# Antibody Fv variants against isomaltosyltransferase

The target was isomaltosyltransferase (ctsY) from Sporosarcina globispora.

Target sequence, possibly a single domain: VEYEAEFGVQSGVSTNTNHAGYTGTGFVDGFETLGDNVAFDVSVKAAGTYTMKVRYSSGAGNGSRAIYVNNTKVTDLALPQTTSWDTWGTATFSVSLSTGLNTVKVSYDGTSSLGINFDNIAIV

Starting Fv, with each chain numbered sequentially: VH: EVQLVESGGGLVQPGRSLRLSCAASGFTFDDYAIHWVRLAPGKGLEWVSGISYDSGSIGYADSVKGRFTISRDNAKNSLYLQMNSLRAEDTALYYCAKDNWAHRESYAFDVWGQGTTVTVSS VL: QSVVTQPPSASGSLGQSVTISCTGTSSDVGGLNYVSWYQQHPGKAPKLMINYVSKRPSGVPDRFSGSKSGNTASLTVSGLQAEDEADYYCSSYAGSNLVFGGGTKLTVL

In silico complex, binder last:
Amino acid sequence: VEYEAEFGVQSGVSTNTNHAGYTGTGFVDGFETLGDNVAFDVSVKAAGTYTMKVRYSSGAGNGSRAIYVNNTKVTDLALPQTTSWDTWGTATFSVSLSTGLNTVKVSYDGTSSLGINFDNIAIV
Amino acid sequence: EVQLVESGGGLVQPGRSLRLSCAASGFTFDDYAIHWVRLAPGKGLEWVSGISYDSGSIGYADSVKGRFTISRDNAKNSLYLQMNSLRAEDTALYYCAKDNWAHRESYAFDVWGQGTTVTVSS
Amino acid sequence: QSVVTQPPSASGSLGQSVTISCTGTSSDVGGLNYVSWYQQHPGKAPKLMINYVSKRPSGVPDRFSGSKSGNTASLTVSGLQAEDEADYYCSSYAGSNLVFGGGTKLTVL
């Protein structure tokens, strides 16, 4: 299931369309201040380990964003450099989710680096 | 201290050329987009041209396309504007201005120079 | 060609609030979030007061705030002080170029 960043709950960030190749109606940028984030309500039928995919662009270097599940930080996700700001990469990691509703955040916190453009997440 | 210092302005006749320079210090120049913005009496601020941190994206205002060329030399922390075929309406104070986001454009300029004056007159 | 429109003048009394508008289109102010505001005193370089519609750079007093609704961005200056008397410019990215408004002269009465 894909969750578009422009339809998440945005804090300190905004949807823009000035780079090509995003899914849906835009991508999110503006990760500038600690705590800037996009939050998603992710519902699963069974507790367990899921694969999270983050679609992003990082044209200037290797970036990172913090991932939170239910207000607990679970990783600093590496976002390897993309060949340009109009090309998109996918970063993948394993995430543990509880039965039912989980709040998943992609956040700029004290261990995060670089500006990035954020397109969507997928839970599989 | 973050600074931008423009130079190369002067009085020139219409149809002639002039080259402006902007020297940057106090920040990592090759992380940021840099722009030329001009201020003419009675017309306010006008964006002239911009160049991305790696020179991969360059833009010009319609009023200067084909006549002006922006360039940068990241090894010298310098921005340039080659102005050809100058017209009276190019008369202005020319500022060099730094985008406030590293490696991406916010199109917001947090540091400006003092400007260099270009006067195009017979 | 993109155009953003500001009123040529605005005024307010000491201690009051004033709002300056910047009206564009759905292709710039309305559709993107790269709106900035600059203050310029005579003989000085412009100073960035607001970026990204509503973010305030370090060192800018919190009585300056930005917002937008539809195709109009707004700069609000509350608690007006004498030093706020200046020219104010908005700017907006329009997908290929950056445009400035014509400027607003703010007079503090």

All structures and outcomes here were computed, and none came from a binding experiment.

Design 1. Heavy H103Y/R104S was far inferior to the starting Fv by the score. Heavy H103 had rested against target A60 and made a backbone hydrogen bond to target W85. Heavy R104 had formed a salt bridge with target D29, lain against target W85 and G115, and hydrogen-bonded to target N117. The variant could not be placed reliably, so its contacts were unknown. Serine was probably too short to reach the arginine's partners, though either CDR-H3 replacement could have been responsible. The starting Fv remained the current lead.

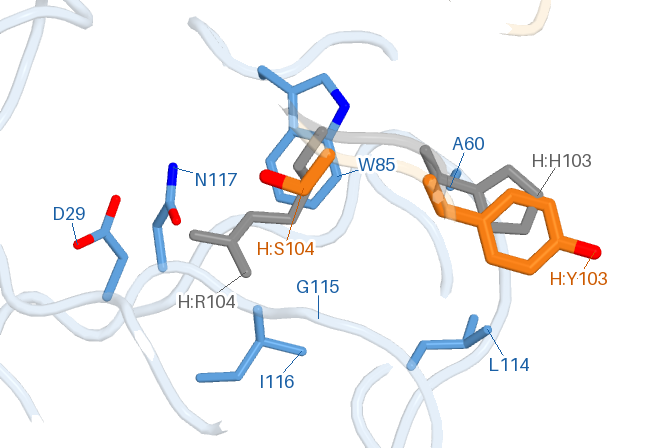
Heavy H103Y/R104S near target D29, A60, W85 and N117, with old side chains in gray, new ones in orange and target residues in blue. Throughout, dashed lines are the polar contacts of just the one model drawn; a bond that most other predictions lack is treated as absent in the text.

Design 2. Heavy H103Q/R104N had a negative predicted effect and was not kept. Both new side chains could form hydrogen bonds, but asparagine lacked the length and charge with which arginine had engaged target D29. With no dependable model of this complex, that explanation remained an inference.

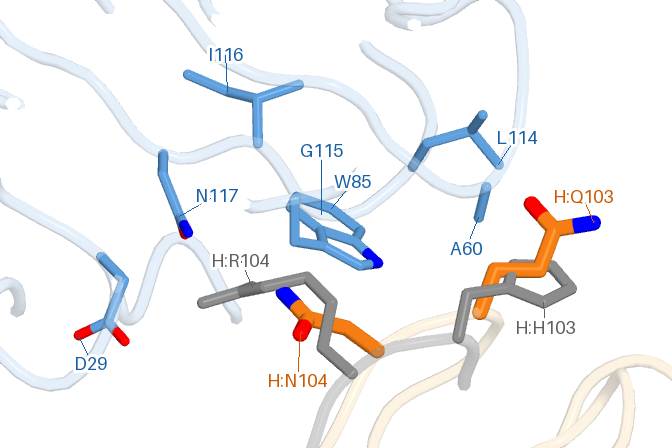
Heavy H103Q/R104N beside target D29, A60, W85 and N117.

Design 3. Heavy N100R/H103R was superior by the score and became the current lead. Heavy N100 had only grazed target E32, whereas the longer, positively charged arginine formed a salt bridge with it. Heavy R103 stayed against target A60 but lacked the backbone hydrogen bond to target W85. The new charge pair was a plausible source of the gain, although neither replacement was tested alone.

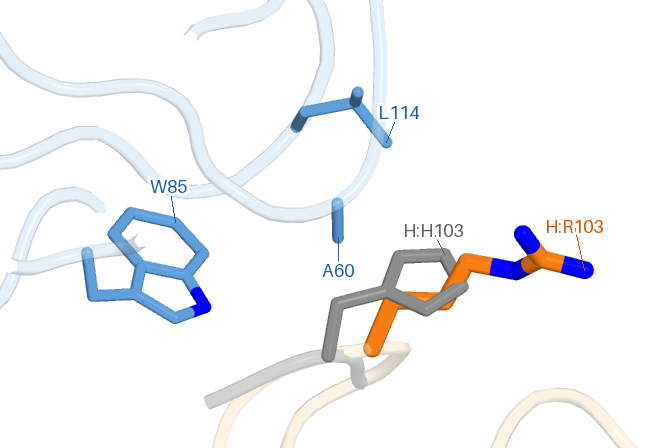
Heavy H103R with target A60, W85 and L114.

Design 4. For heavy W101Y/light K55Y, the predicted effect was strongly negative, and the current lead stood. Heavy W101 had covered target G30 and E32 and hydrogen-bonded to the latter. Light K55, in CDR-L2, had formed salt bridges with target E32 and D36 and hydrogen bonds to the backbone of target G12 and G30. No trustworthy pose emerged. Removing a positive charge from this acidic patch and shrinking the aromatic ring may both have contributed.

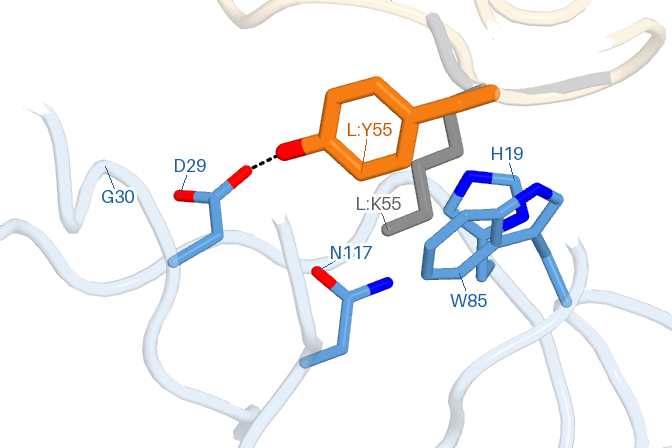
Light K55Y with target H19, D29, G30, W85 and N117, the earlier binder overlaid on the new pose.

Design 5. Light Y34W, in CDR-L1, was far inferior by the score and was dropped. The tyrosine had both packed against and hydrogen-bonded to target N16, N18 and D29. Tryptophan, bulkier and without a hydroxyl, probably could not fit this polar cluster in the same way. Its placement was uncertain, but the loss could be assigned to this one replacement.

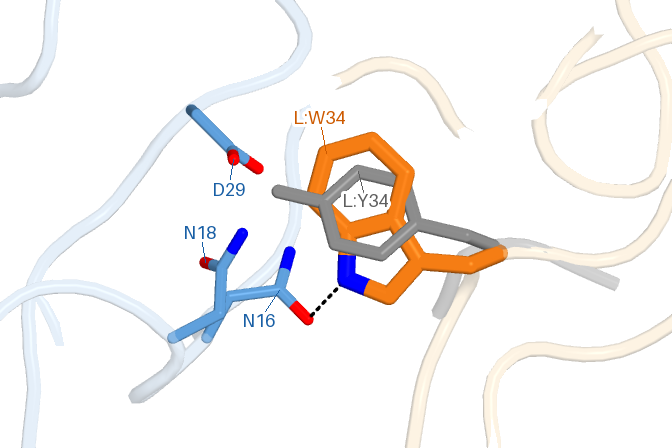
Light Y34W next to target N16, N18 and D29.

Design 6. Heavy Y53I/R104Y was about level with the current lead by the score and was not adopted. In CDR-H2, heavy Y53 had leaned on target A60, which isoleucine scarcely reached. Heavy Y104 exchanged the salt bridge to target D29 for a hydrogen bond and kept the contacts with target W85, G115 and N117. Elsewhere, heavy R103 shifted from target A60 to L114, light Y93 settled against target N18, and light K55 lost its salt bridge to target E32. Gains and losses may have cancelled.

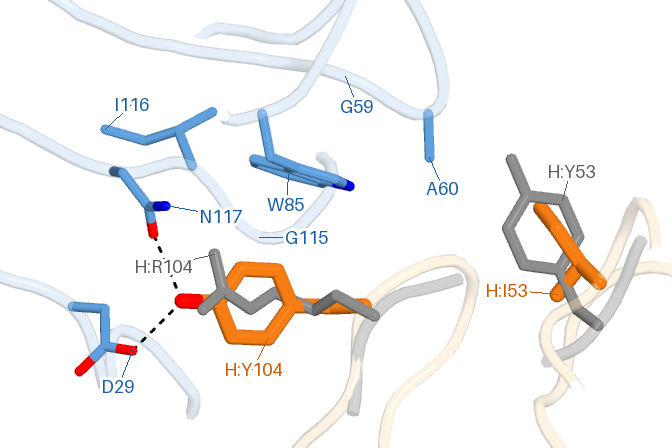
Heavy Y53I/R104Y among target D29, A60, W85, G115 and N117.

Design 7. The predicted effect of heavy R104L/light Y93S was strongly negative, leaving the current lead in place. Light Y93, in CDR-L3, had made only glancing contact with target N18. Leucine at heavy 104 offered no polar group for target D29 or N117, which made it the likelier cause. However, the variant had no reliable binding geometry, and a structural role for the lost tyrosine could not be excluded.

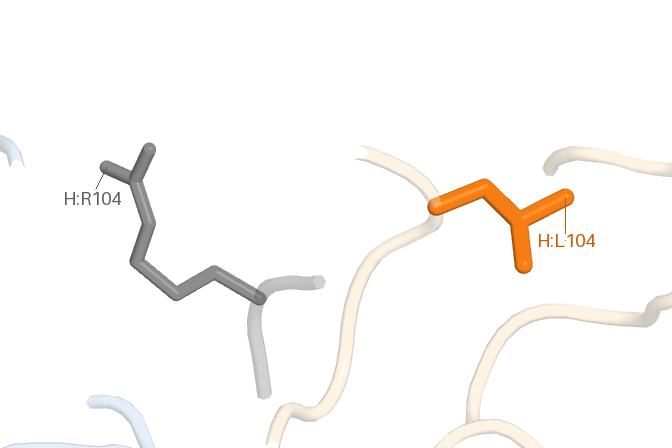
Heavy R104L, with the earlier binder superimposed on the new pose.

Design 8. Heavy R104K/light L32Y had a positive predicted effect, and both replacements were carried forward. Lysine preserved the salt bridge to target D29, the hydrogen bond to target N117 and the packing against target W85 and G115. Light L32 had touched target N16, while the larger tyrosine lay against target N18. Light Y93 also closed onto target N18, and light Y52 gained a hydrogen bond to the backbone of target G30, though light N33 lost a side-chain bond to target N16. Fuller aromatic coverage of target N18 may have helped, but the lysine's share could not be separated.

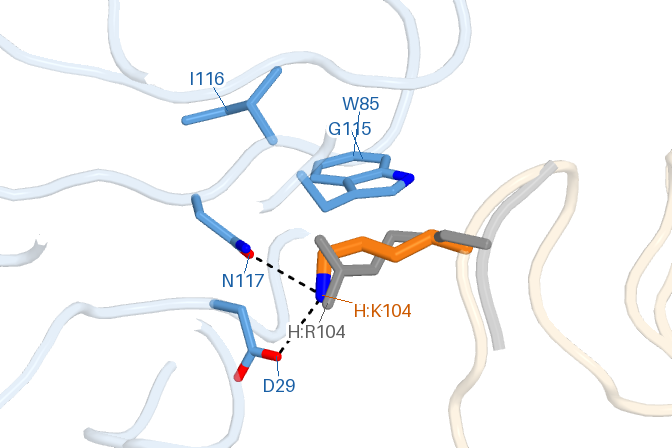
Heavy R104K with target D29, W85, G115 and N117.

Design 9. With heavy K104Q, the predicted effect was about neutral, and lysine was retained. Glutamine gave up the salt bridge to target D29 but still lay along target W85 and G115 and hydrogen-bonded to target N117. Heavy W101 meanwhile gained contact with target D29. This suggested that reach and hydrogen bonding mattered more at heavy 104 than charge.

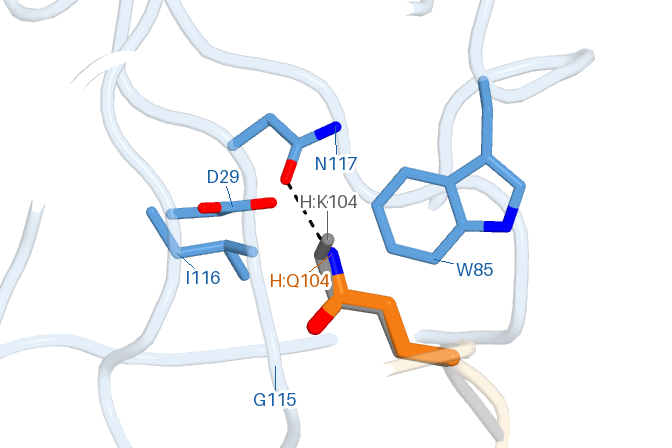
Heavy K104Q near target D29, W85, G115 and N117.

Design 10. Light N33Q was neither superior nor inferior by the score, so the current lead was unchanged. The longer amide lost the hydrogen bond to the backbone of target T15 but added packing against target N16. Contact with target S14 and the backbone hydrogen bond to target N16 persisted, while light Y52 lost its bond to the backbone of target G30.

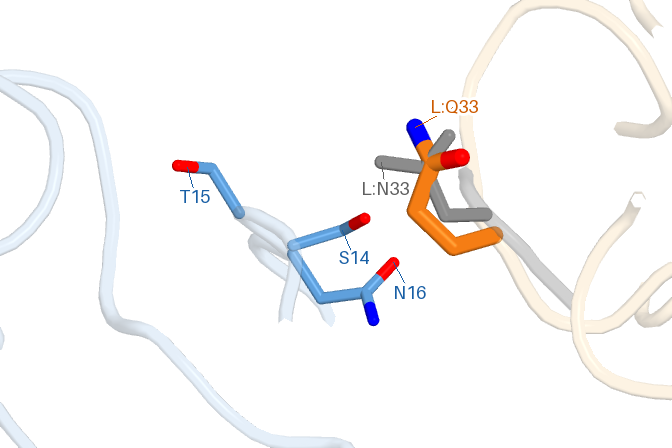
Light N33Q alongside target S14, T15 and N16.

Design 11. Light N33T had essentially no predicted effect and was not carried forward. Threonine kept the contact with target S14 and the backbone hydrogen bond to target N16, and added a side-chain bond to the latter. The bonds from this position to target T15 and from light Y52 to target G30 again disappeared, suggesting that both were dispensable or readily offset.

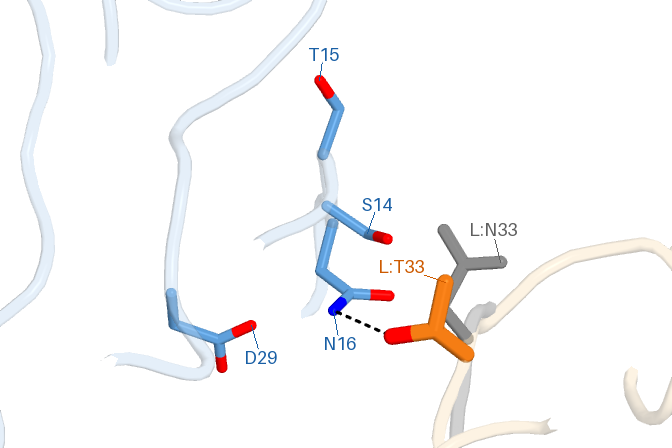
Light N33T with target S14, T15, N16 and D29.

Design 12. Heavy Y53W/A102Y was superior by the score and took over as the current lead. Heavy A102 had made no consistent target contact, whereas tyrosine there covered target A60 and L114. Heavy W53 lay against target W85, where the tyrosine it replaced had touched target A60. Heavy R103 also gained a backbone hydrogen bond to target W85. Together, the larger rings appeared to cover this hydrophobic patch more fully, though neither could be credited alone.

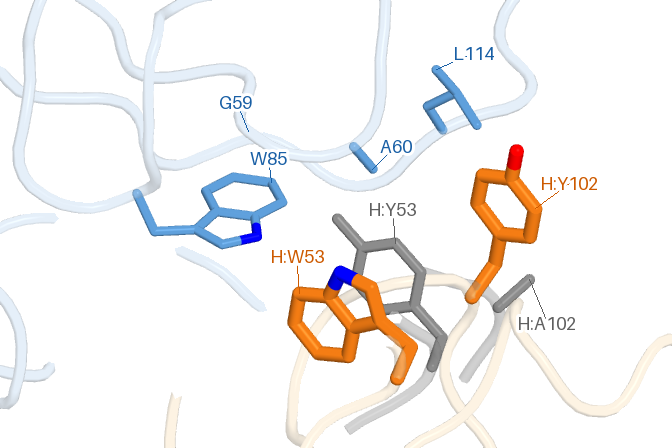
Heavy Y53W/A102Y beside target G59, A60, W85 and L114.

Design 13. Heavy R103L produced a large negative predicted effect, and arginine stayed. Leucine still touched target A60, but the backbone hydrogen bond to target W85 was gone. Heavy W53 moved from target W85 to A60, and heavy Y102 lost contact with target A60. New contacts from heavy K104 to target I116 and light Y52 to target G30 apparently did not compensate. Design 3 had fared well without the same backbone bond, so the wider rearrangement or the lost charge may have mattered more. The contacts did not fully explain the size of the drop.

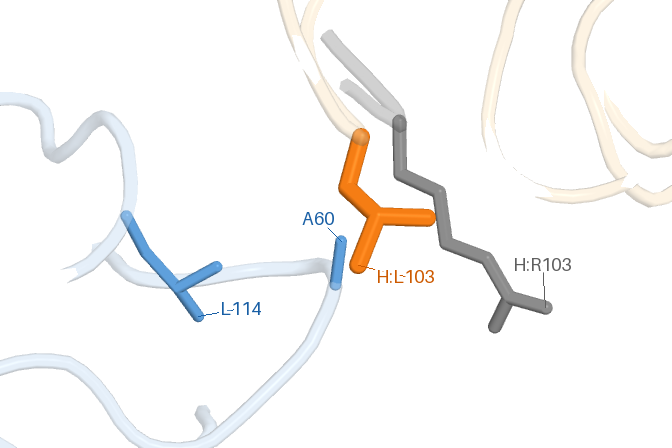
Heavy R103L next to target A60 and L114.

Design 14. Heavy K104Y/light N51Y was inferior to the current lead by the score and was set aside. Heavy Y104 replaced the salt bridge to target D29 with a hydrogen bond and still engaged target W85 and N117. In the framework, light Y51 kept the asparagine's hydrogen bond to target E32 and added packing there. Light K55 gained a salt bridge to target E32 but stopped packing against target G12 and E32. Since tyrosine at heavy 104 had been tolerated in design 6, crowding by light Y51 was a possible cause, although the two backgrounds differed.

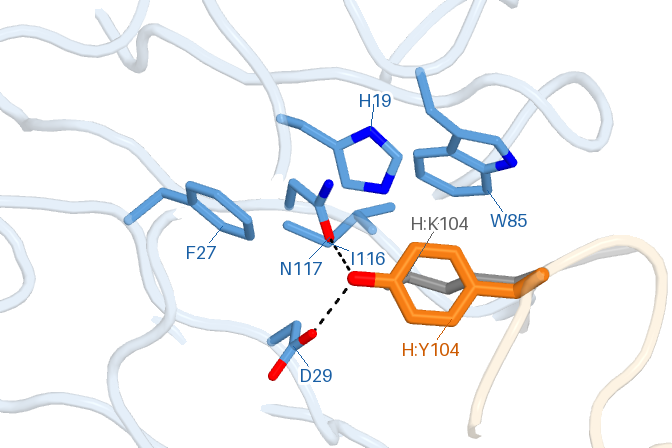
Heavy K104Y among target H19, F27, D29, W85 and N117.

The best variant overall was design 12, which carried heavy Y53W/N100R/A102Y/H103R/R104K and light L32Y. It was far superior to the starting Fv by the score, and its interface was predicted with confidence.

Final sequence: VH: EVQLVESGGGLVQPGRSLRLSCAASGFTFDDYAIHWVRLAPGKGLEWVSGISWDSGSIGYADSVKGRFTISRDNAKNSLYLQMNSLRAEDTALYYCAKDRWYRKESYAFDVWGQGTTVTVSS VL: QSVVTQPPSASGSLGQSVTISCTGTSSDVGGYNYVSWYQQHPGKAPKLMINYVSKRPSGVPDRFSGSKSGNTASLTVSGLQAEDEADYYCSSYAGSNLVFGGGTKLTVL

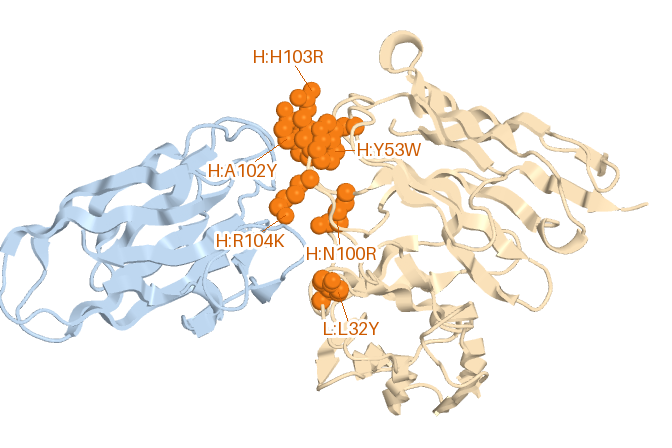
The whole final complex, with the target in pale blue, the binder in pale orange and side chains that differ from the start as orange spheres.

The predictions favored positive charges and aromatic rings around the target's acidic residues. Heavy R100 paired with target E32 and light K55 with target D36, while heavy W101 and light Y52 covered target D29 and G30. Light Y34 suited the polar cluster of target N16, N18 and D29, with light Y32 and Y93 alongside. On the hydrophobic patch of target A60, W85 and L114, the favored combination was large aromatics at heavy 53 and 102 with arginine at heavy 103.

Heavy 104 appeared to need a long side chain with a polar tip that reached target W85 and N117, with charge optional. Light 33 accepted asparagine, glutamine or threonine. The clearest replacements to avoid were light Y34W and heavy R103L. Short or purely hydrophobic residues at heavy 104, heavy W101Y/light K55Y and heavy K104Y/light N51Y were also disfavored, though that evidence came only from paired replacements.